A Minibinder for the Ascorbate-Specific PTS System EIIA Component

The surface this binder covers combines helices and loops, with tyrosines and aliphatic side chains lying among polar and charged groups. It belongs to the ascorbate-specific PTS system EIIA component from Bacillota, and the binder is a helical protein of 68 residues. All structures and outcomes here are model predictions, untested by experiment.

Target sequence: MLQGLIDKKRYSFHEGFDTWEEAIEASCKPLIDDGAIESTYVEAIISNVNKYGAYIVIAPNICIPHAQEGVVGVNETAMCFMRTKNPVHFSNDPEQDARLFFVLASTDNEVHLQNLSNMVGLIEDDAVVNKLLDAECKEDLEEIVEMLKAKCV

Starting binder: KEDAARRRFAFFRAFLKFLIALRRAKRAGKITSAESLRFFDDFMEQFPDVDDEFADVYLRLFLLAMSQ

Folding the sequences together gives this model.
């Protein structure tokens, strides 16, 4: 999973954002640039957060921007990654602060389930999450890939 | 419709947390594959309003994630 994101340049690194809307837009940019999603998908995510709250923040520091199945603006099943140095605030509740953003888009359930399974494998490991929180460049992501390969052996 | 969407988003968040905890326990040797399936069944019983098609998608995710 992570090697595939590196190969497709589906990652970004930022200092931070003044608003969570800007963070969501930036997190999705690699997929917009590739044509995997359109701005209407980003708008749907933002609209959902306004309507339902920050359902996308699933654990401390970890946000998974996504919208309902079948929503328009998804051209291929894809994922991308963003890390911020400073927390992005979704509310006054610091439990809804996020620094790691795993954007999910789906047109194919089988590939989508594999992407979700792989993401769970990343975020379940505190050592991996800590290295992701400190990542500032492609080379830092490559180091994490090597760490993951060593654990599989 | 809006109530259904809110329930699906809440379920997604809760299920991911559950799945992460379960995988951690299995990797630590604290549960077997058979025990993990029982925990999955117990989790799904807490959400009786989930339709069969939706439940099948999450069963497939569970099986895939626990096989890795």

The binder meets the target through its first and third helices. Each candidate is built from, and compared with, the best design so far, called the parent.

1. What happens with Phe9→Leu, Arg13→Ala and Asp42→Arg? Phe9 rests on target Asn48, Tyr52, Tyr55 and Gln68. Arg13 lies against target Ile58 and hydrogen-bonds to the target's Val57 backbone, while Asp42 has no lasting contact. Result: The candidate is inferior by the score and is dropped. Leu9 keeps the old contacts and Arg42 makes none, but Ala13 cannot supply the hydrogen bond, a plausible cause of the decline.

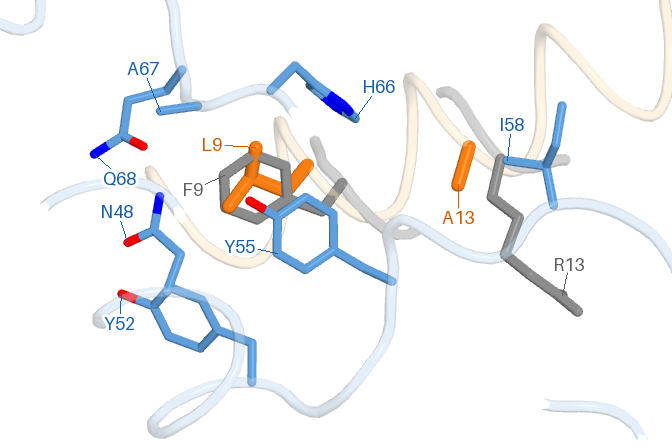
Phe9→Leu and Arg13→Ala near target Tyr52, Tyr55 and Ile58, with old side chains gray, new ones orange and target residues blue. The close-ups each come from a single predicted structure, whose polar contacts are dashed; the discussion ignores those that don't recur across predictions.

2. What does Val57→Asp do in the binder's third helix? The valine only grazes target Leu113. Result: The score is essentially unchanged, and the parent stays. Asp57 hydrogen-bonds to target Asn109, but the burial of a carboxylate carries a cost that may offset the gain.

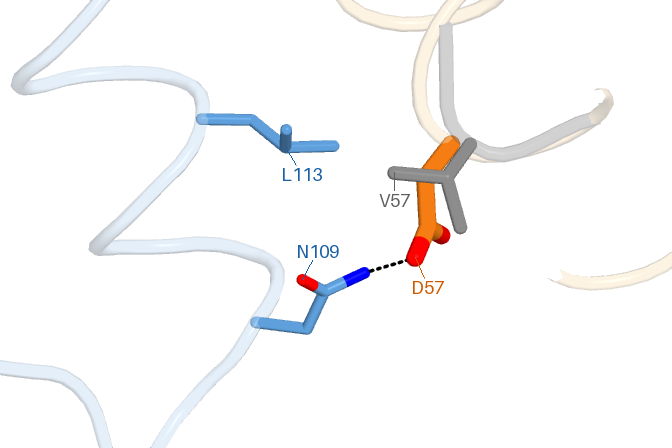
Val57→Asp beside target Asn109 and Leu113.

3. How do Ala10→Trp, Arg24→Lys and Ala65→Val fare together? Ala10 has no stable partner, Arg24 hydrogen-bonds to the backbone of target Glu124 and pairs with target Asp126, and Ala65 brushes target Ser117. Result: Superior by the score, this candidate becomes the parent. Trp10 covers target Gly53, Ala54 and Tyr55 and hydrogen-bonds to the target's Tyr52 backbone. Val65 settles on target Ser117 and Val120, while Lys24 retains only the salt bridge. Filling empty space probably helps, though no single replacement can be credited.

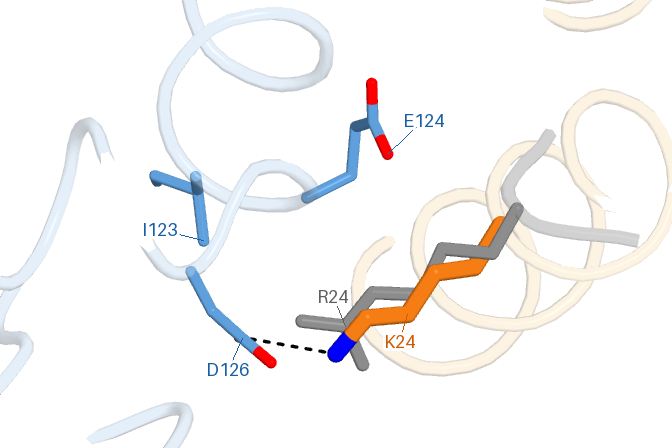
Arg24→Lys with target Ile123, Glu124 and Asp126.

4. What does Val57→Asp do on this new parent? Again, the valine hardly reaches target Leu113. Result: The candidate is superior by the score, and Asp57 is carried forward. It forms the same hydrogen bond to target Asn109, while far away binder Arg6 gains one to the target's Lys51 backbone. The replacement's value seems to depend on the rest of the interface, since the local contacts do not explain the difference.

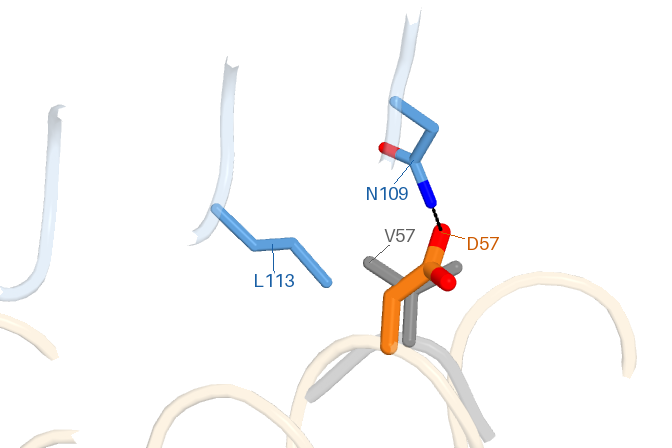
Val57→Asp with target Asn109 and Leu113.

5. How does Leu61→Thr compare? The binder's leucine sits against target Leu116 and Ser117. Result: By the score it is inferior, so Leu61 stays. Thr61 touches Leu116 but loses Ser117, suggesting that a shorter, more polar side chain fills this largely nonpolar site poorly.

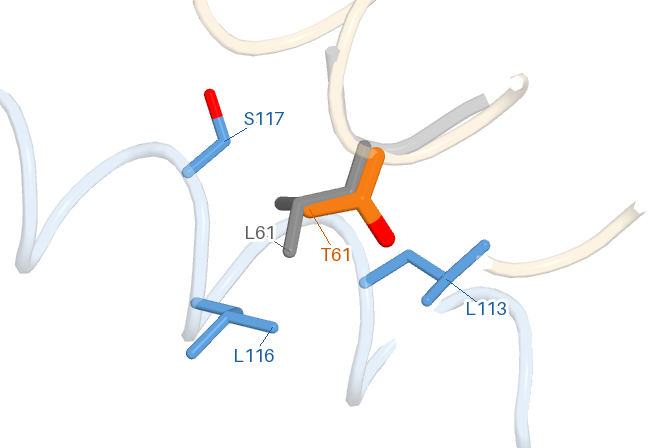
Leu61→Thr facing target Leu113, Leu116 and Ser117.

6. What follows from Glu2→Asp, which shortens the side chain but keeps its charge? Glu2 leans on target Lys51 and Tyr52. Result: Candidate and parent are about level, and the parent stands. Asp2 scarcely reaches either residue, so these peripheral contacts probably contribute little.

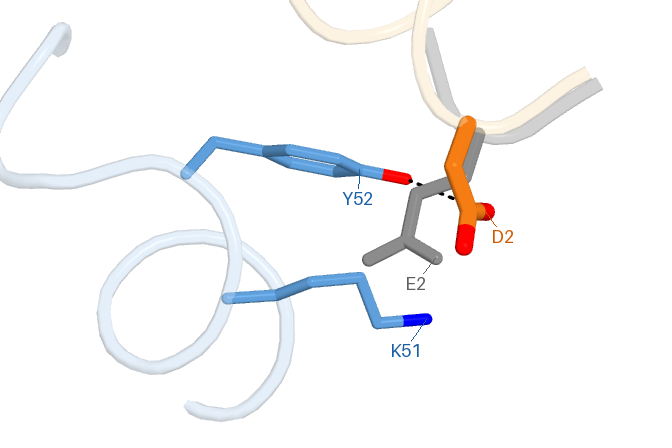
Glu2→Asp near target Lys51 and Tyr52.

7. What about Glu2→Tyr, Phe9→Trp and Arg60→Tyr? Glu2 meets target Lys51 and Tyr52; Phe9 meets target Asn48, Tyr52, Tyr55, Ala67 and Gln68; Arg60 meets target Leu113. Result: The trio is inferior by the score and is set aside. Tyr2 finds no partner, Trp9 exchanges Asn48 for target His66, and Tyr60 adds a hydrogen bond to target Glu110. Binder Arg6 loses its bond to target Lys51, perhaps because the larger ring at position 9 shifts the helix.

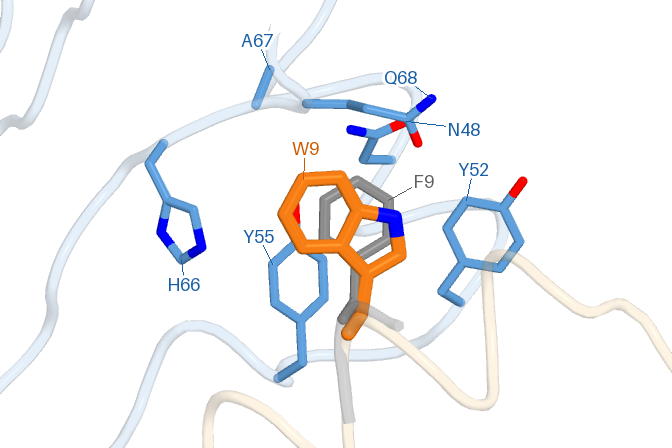
Phe9→Trp among target Asn48, Tyr52, Tyr55 and His66.

8. Where do Glu2→Asp, Phe9→Leu and Arg23→Leu lead? Glu2 and Phe9 have the contacts just described, and Arg23 lies along target Glu124. Result: This combination is superior by the score and becomes the parent. Asp2 makes only faint contact, Leu9 fits against target Tyr52, Tyr55 and Gln68, and Leu23 adds target Val120. New hydrogen bonds join binder Arg27 to the target's Gly121 backbone, and the binder's Val65 backbone to target Ser117. Better seating around Val120 may explain the gain, though neither leucine is tested alone.

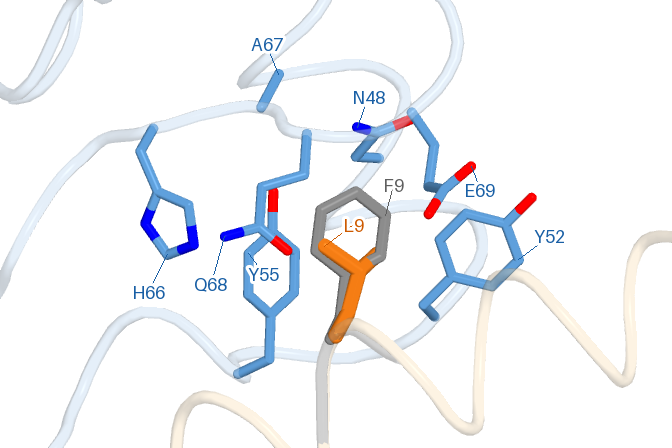
Phe9→Leu among target Tyr52, Tyr55 and Gln68.

9. Do Ala5→Met, Arg8→Glu and Arg60→Lys make a difference? Ala5 touches target Tyr52, Arg8 skims target Gln68 and Glu69, and Arg60 rests on target Leu113. Result: The score hardly moves, and none is kept. Met5 also reaches target Gln68, Glu8 makes no lasting contact, and Lys60 stays on Leu113, its aliphatic stem presumably serving as arginine's does.

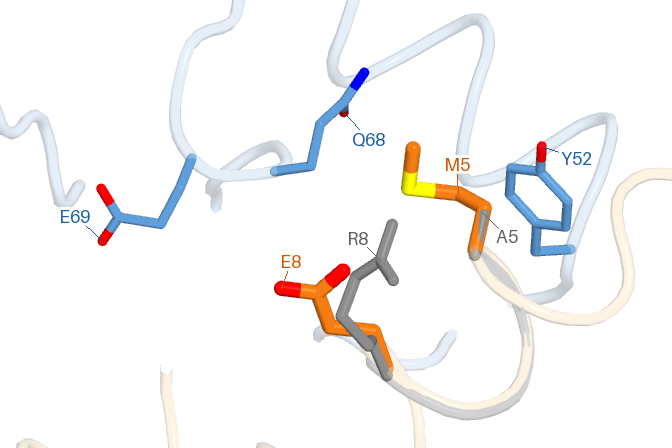
Ala5→Met and Arg8→Glu near target Tyr52, Gln68 and Glu69.

10. What comes of Leu23→Asn, Arg27→Glu and Arg60→His? Leu23 covers target Val120 and Glu124. Arg27 forms a salt bridge with that glutamate and a hydrogen bond to the target's Gly121 backbone, while Arg60 touches target Leu113. Result: The candidate is far inferior by the score and is discarded. His60 keeps its contact, but Asn23 loses Val120 and Glu27 loses both polar interactions. Lost nonpolar cover and a negative charge beside Glu124 are the likely costs.

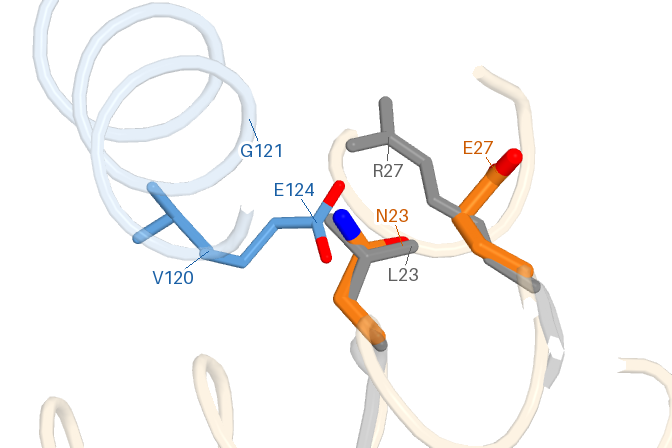
Leu23→Asn and Arg27→Glu opposite target Val120, Gly121 and Glu124.

11. How does the interface respond to Ile20→Leu, Leu61→Phe and Gln68→Thr? Ile20 contacts target Val120, Ile123 and Glu124, and Leu61 contacts target Leu113, Leu116 and Ser117. The binder's Gln68 hydrogen-bonds to that serine's side chain and backbone. Result: By the score this is far inferior, and the parent remains. Leu20 keeps its partners and Phe61 adds Val120, but the Ser117 hydrogen bonds vanish, both at position 68 and from the binder backbone at 64 and 65. Threonine may be too short, or the ring may push the helix away.

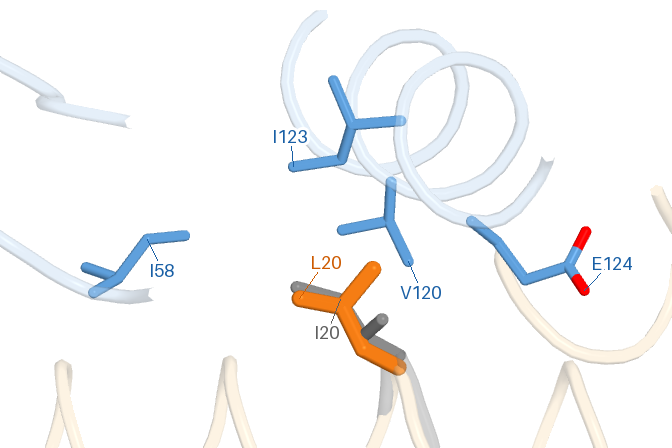
Ile20→Leu with target Val120, Ile123 and Glu124.

12. What is the effect of Phe12→Leu, Arg13→Val and Val65→Asn? Phe12 lies on target His66 and Leu116, Arg13 spans target Tyr55 and Ile58 while bonding to the target's Val57 backbone, and Val65 meets target Ser117 and Val120. Result: Far inferior by the score, the candidate is dropped. All three positions keep their packing partners, and Asn65 hydrogen-bonds to Ser117. However, the Val57 bond disappears, as do binder Arg6's bonds to target Lys51 and Tyr52, suggesting a loosened first helix.

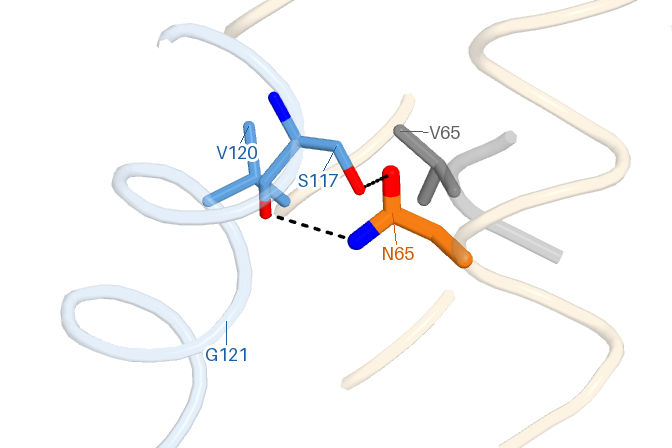
Val65→Asn beside target Ser117, Val120 and Gly121.

13. How do Asp2→Glu, Ile20→Leu and Leu64→His perform? Asp2 grazes target Tyr52, Ile20 touches target Val120, Ile123 and Glu124, and Leu64 rests on target Leu113 with its backbone bonded to target Ser117. Result: They are inferior by the score and are not retained. Glu2 has no stable partner and Leu20 keeps its neighbours. His64 preserves the backbone bond, but both it and binder Leu61 lose Leu113, so uncovering that hydrophobic residue may be the cost.

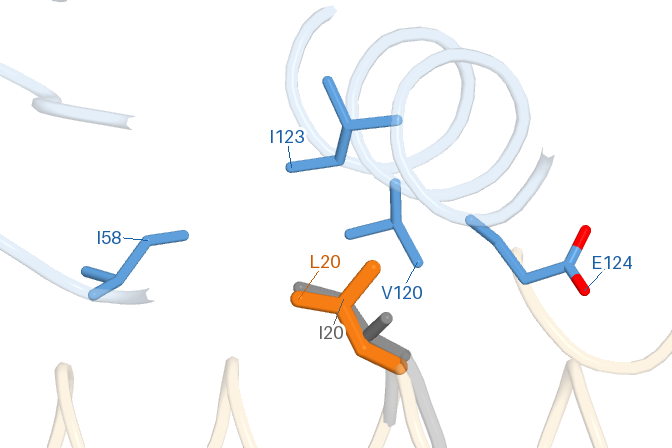
Ile20→Leu against target Val120, Ile123 and Glu124.

14. What do Arg13→Met, Lys17→Met and Leu61→Gln bring? Arg13 and Lys17 both lie on target Ile58 and hydrogen-bond to the target backbone, at Val57 and Ile58 respectively. Leu61 touches target Leu113, Leu116 and Ser117. Result: The candidate proves far inferior by the score, leaving the parent in place. The methionines pack against the loop but cannot donate those bonds, and binder Arg6 loses its own. Gln61 bonds to the Leu113 backbone yet loses Ser117, as threonine does. Both helices probably suffer.

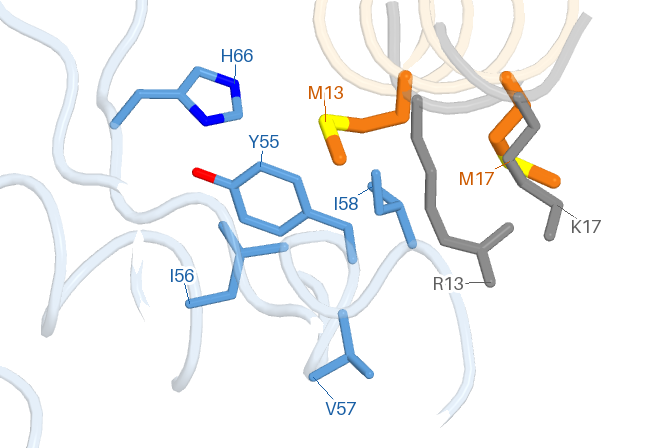
Arg13→Met and Lys17→Met along target Tyr55, Val57 and Ile58.

15. And Asp2→Ala, Arg8→Asp and Leu64→Phe? Asp2 brushes target Tyr52, Arg8 brushes target Gln68 and Glu69, and Leu64 contacts target Leu113 and Ser117. Result: The two designs are comparable by the score, so the parent is kept. Ala2 and Asp8 have no lasting contacts, while Phe64 preserves both of leucine's. Unlike histidine, this nonpolar ring seems an adequate cover for Leu113.

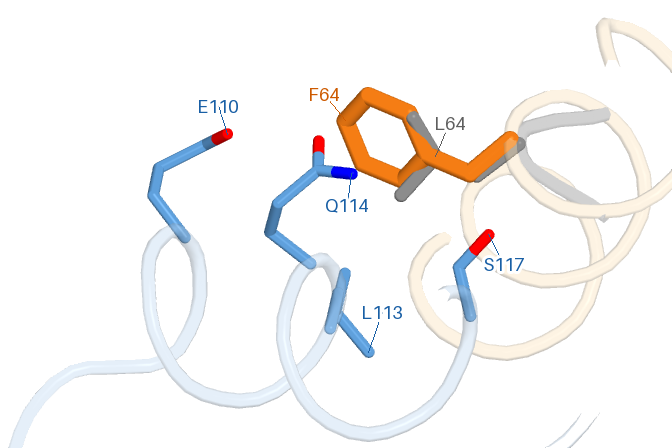
Leu64→Phe near target Leu113 and Ser117.

16. What happens when Arg13→Ala comes with Lys17→Arg and Glu45→Ala? Arg13 and Lys17 bond to the target backbone at Val57 and Ile58, and Glu45 has no stable target contact. Result: The score is much the same, and the parent continues. Ala13 nearly loses touch and Ala45 contacts nothing, but Arg17 bonds to both backbone sites. It appears to take over Arg13's role, which suggests that the bond matters more than which residue supplies it.

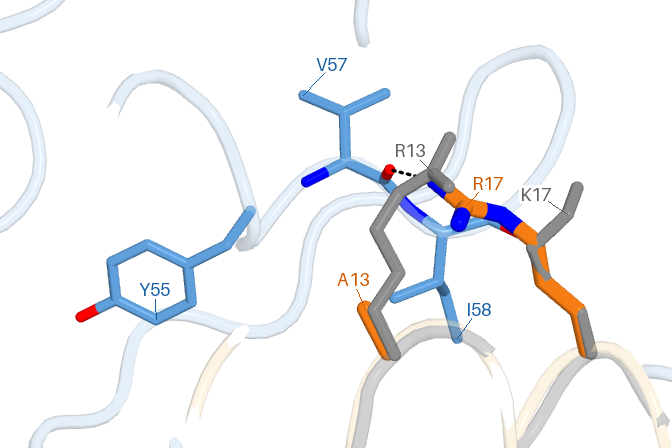
Lys17→Arg and Arg13→Ala beside target Tyr55, Val57 and Ile58.

17. How do Asp2→Ala, Trp10→Met and Arg13→Leu compare? Asp2 skims target Tyr52. Trp10 covers target Gly53, Ala54 and Tyr55, Arg13 covers target Tyr55 and Ile58, and they bond to the target backbone at Tyr52 and Val57 respectively. Result: The set is inferior by the score and is discarded. Ala2 has no partner, Met10 touches target Tyr52 and Tyr55, and Leu13 adds target His66. Both hydrogen bonds disappear, along with binder Arg6's, and nonpolar packing apparently does not compensate.

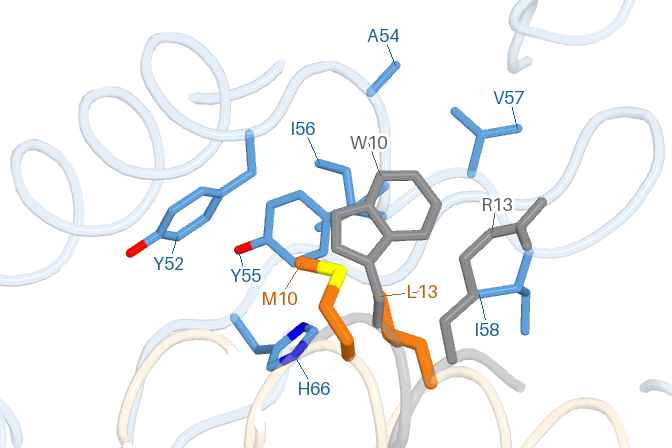
Arg13→Leu and Trp10→Met over target Tyr52, Tyr55, Val57 and Ile58.

The best design is candidate 8, carrying Glu2→Asp, Phe9→Leu, Ala10→Trp, Arg23→Leu, Arg24→Lys, Val57→Asp and Ala65→Val. It is far superior to the start by the score, and its interface is predicted with confidence.

Final binder: KDDAARRRLWFFRAFLKFLIALLKAKRAGKITSAESLRFFDDFMEQFPDVDDEFADDYLRLFLLVMSQ

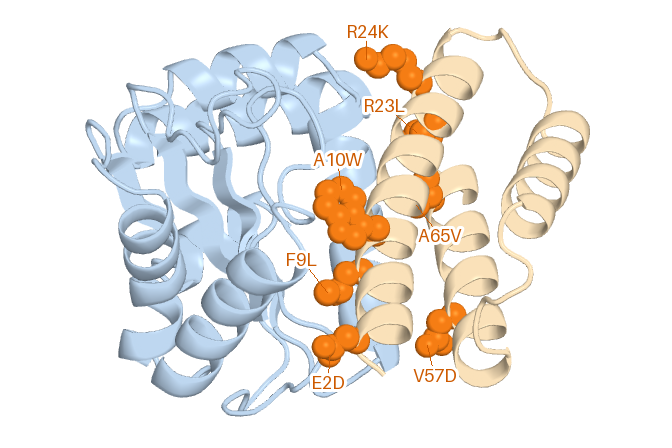
The whole final complex, with the target pale blue, the binder pale orange and side chains that differ from the start as orange spheres.

What does this target want from a binder? Along the target's stretch from Lys51 to Ile58, the predictions favor side chains that both pack and donate hydrogen bonds to the backbone: binder Arg6, Trp10, Arg13 and Lys17, with Arg17 apparently able to stand in for Arg13. Over the target helix bearing Leu113, Leu116 and Val120, they favor nonpolar residues: binder Phe12, Ile20, Leu23, Leu61, Val65, and leucine or phenylalanine at 64. Leu9 lies against the target's tyrosines.

Around this core, the favored design sets Arg27 and Lys24 opposite target Glu124 and Asp126, Asp57 at target Asn109, and its own Gln68 at target Ser117. Binder positions 2 and 8 appear tolerant. The predictions argue against removing backbone hydrogen bonds without a substitute, shortening Leu61, putting polar groups on the nonpolar patch, and placing an acid opposite Glu124, although most of these lessons rest on replacements made in combination.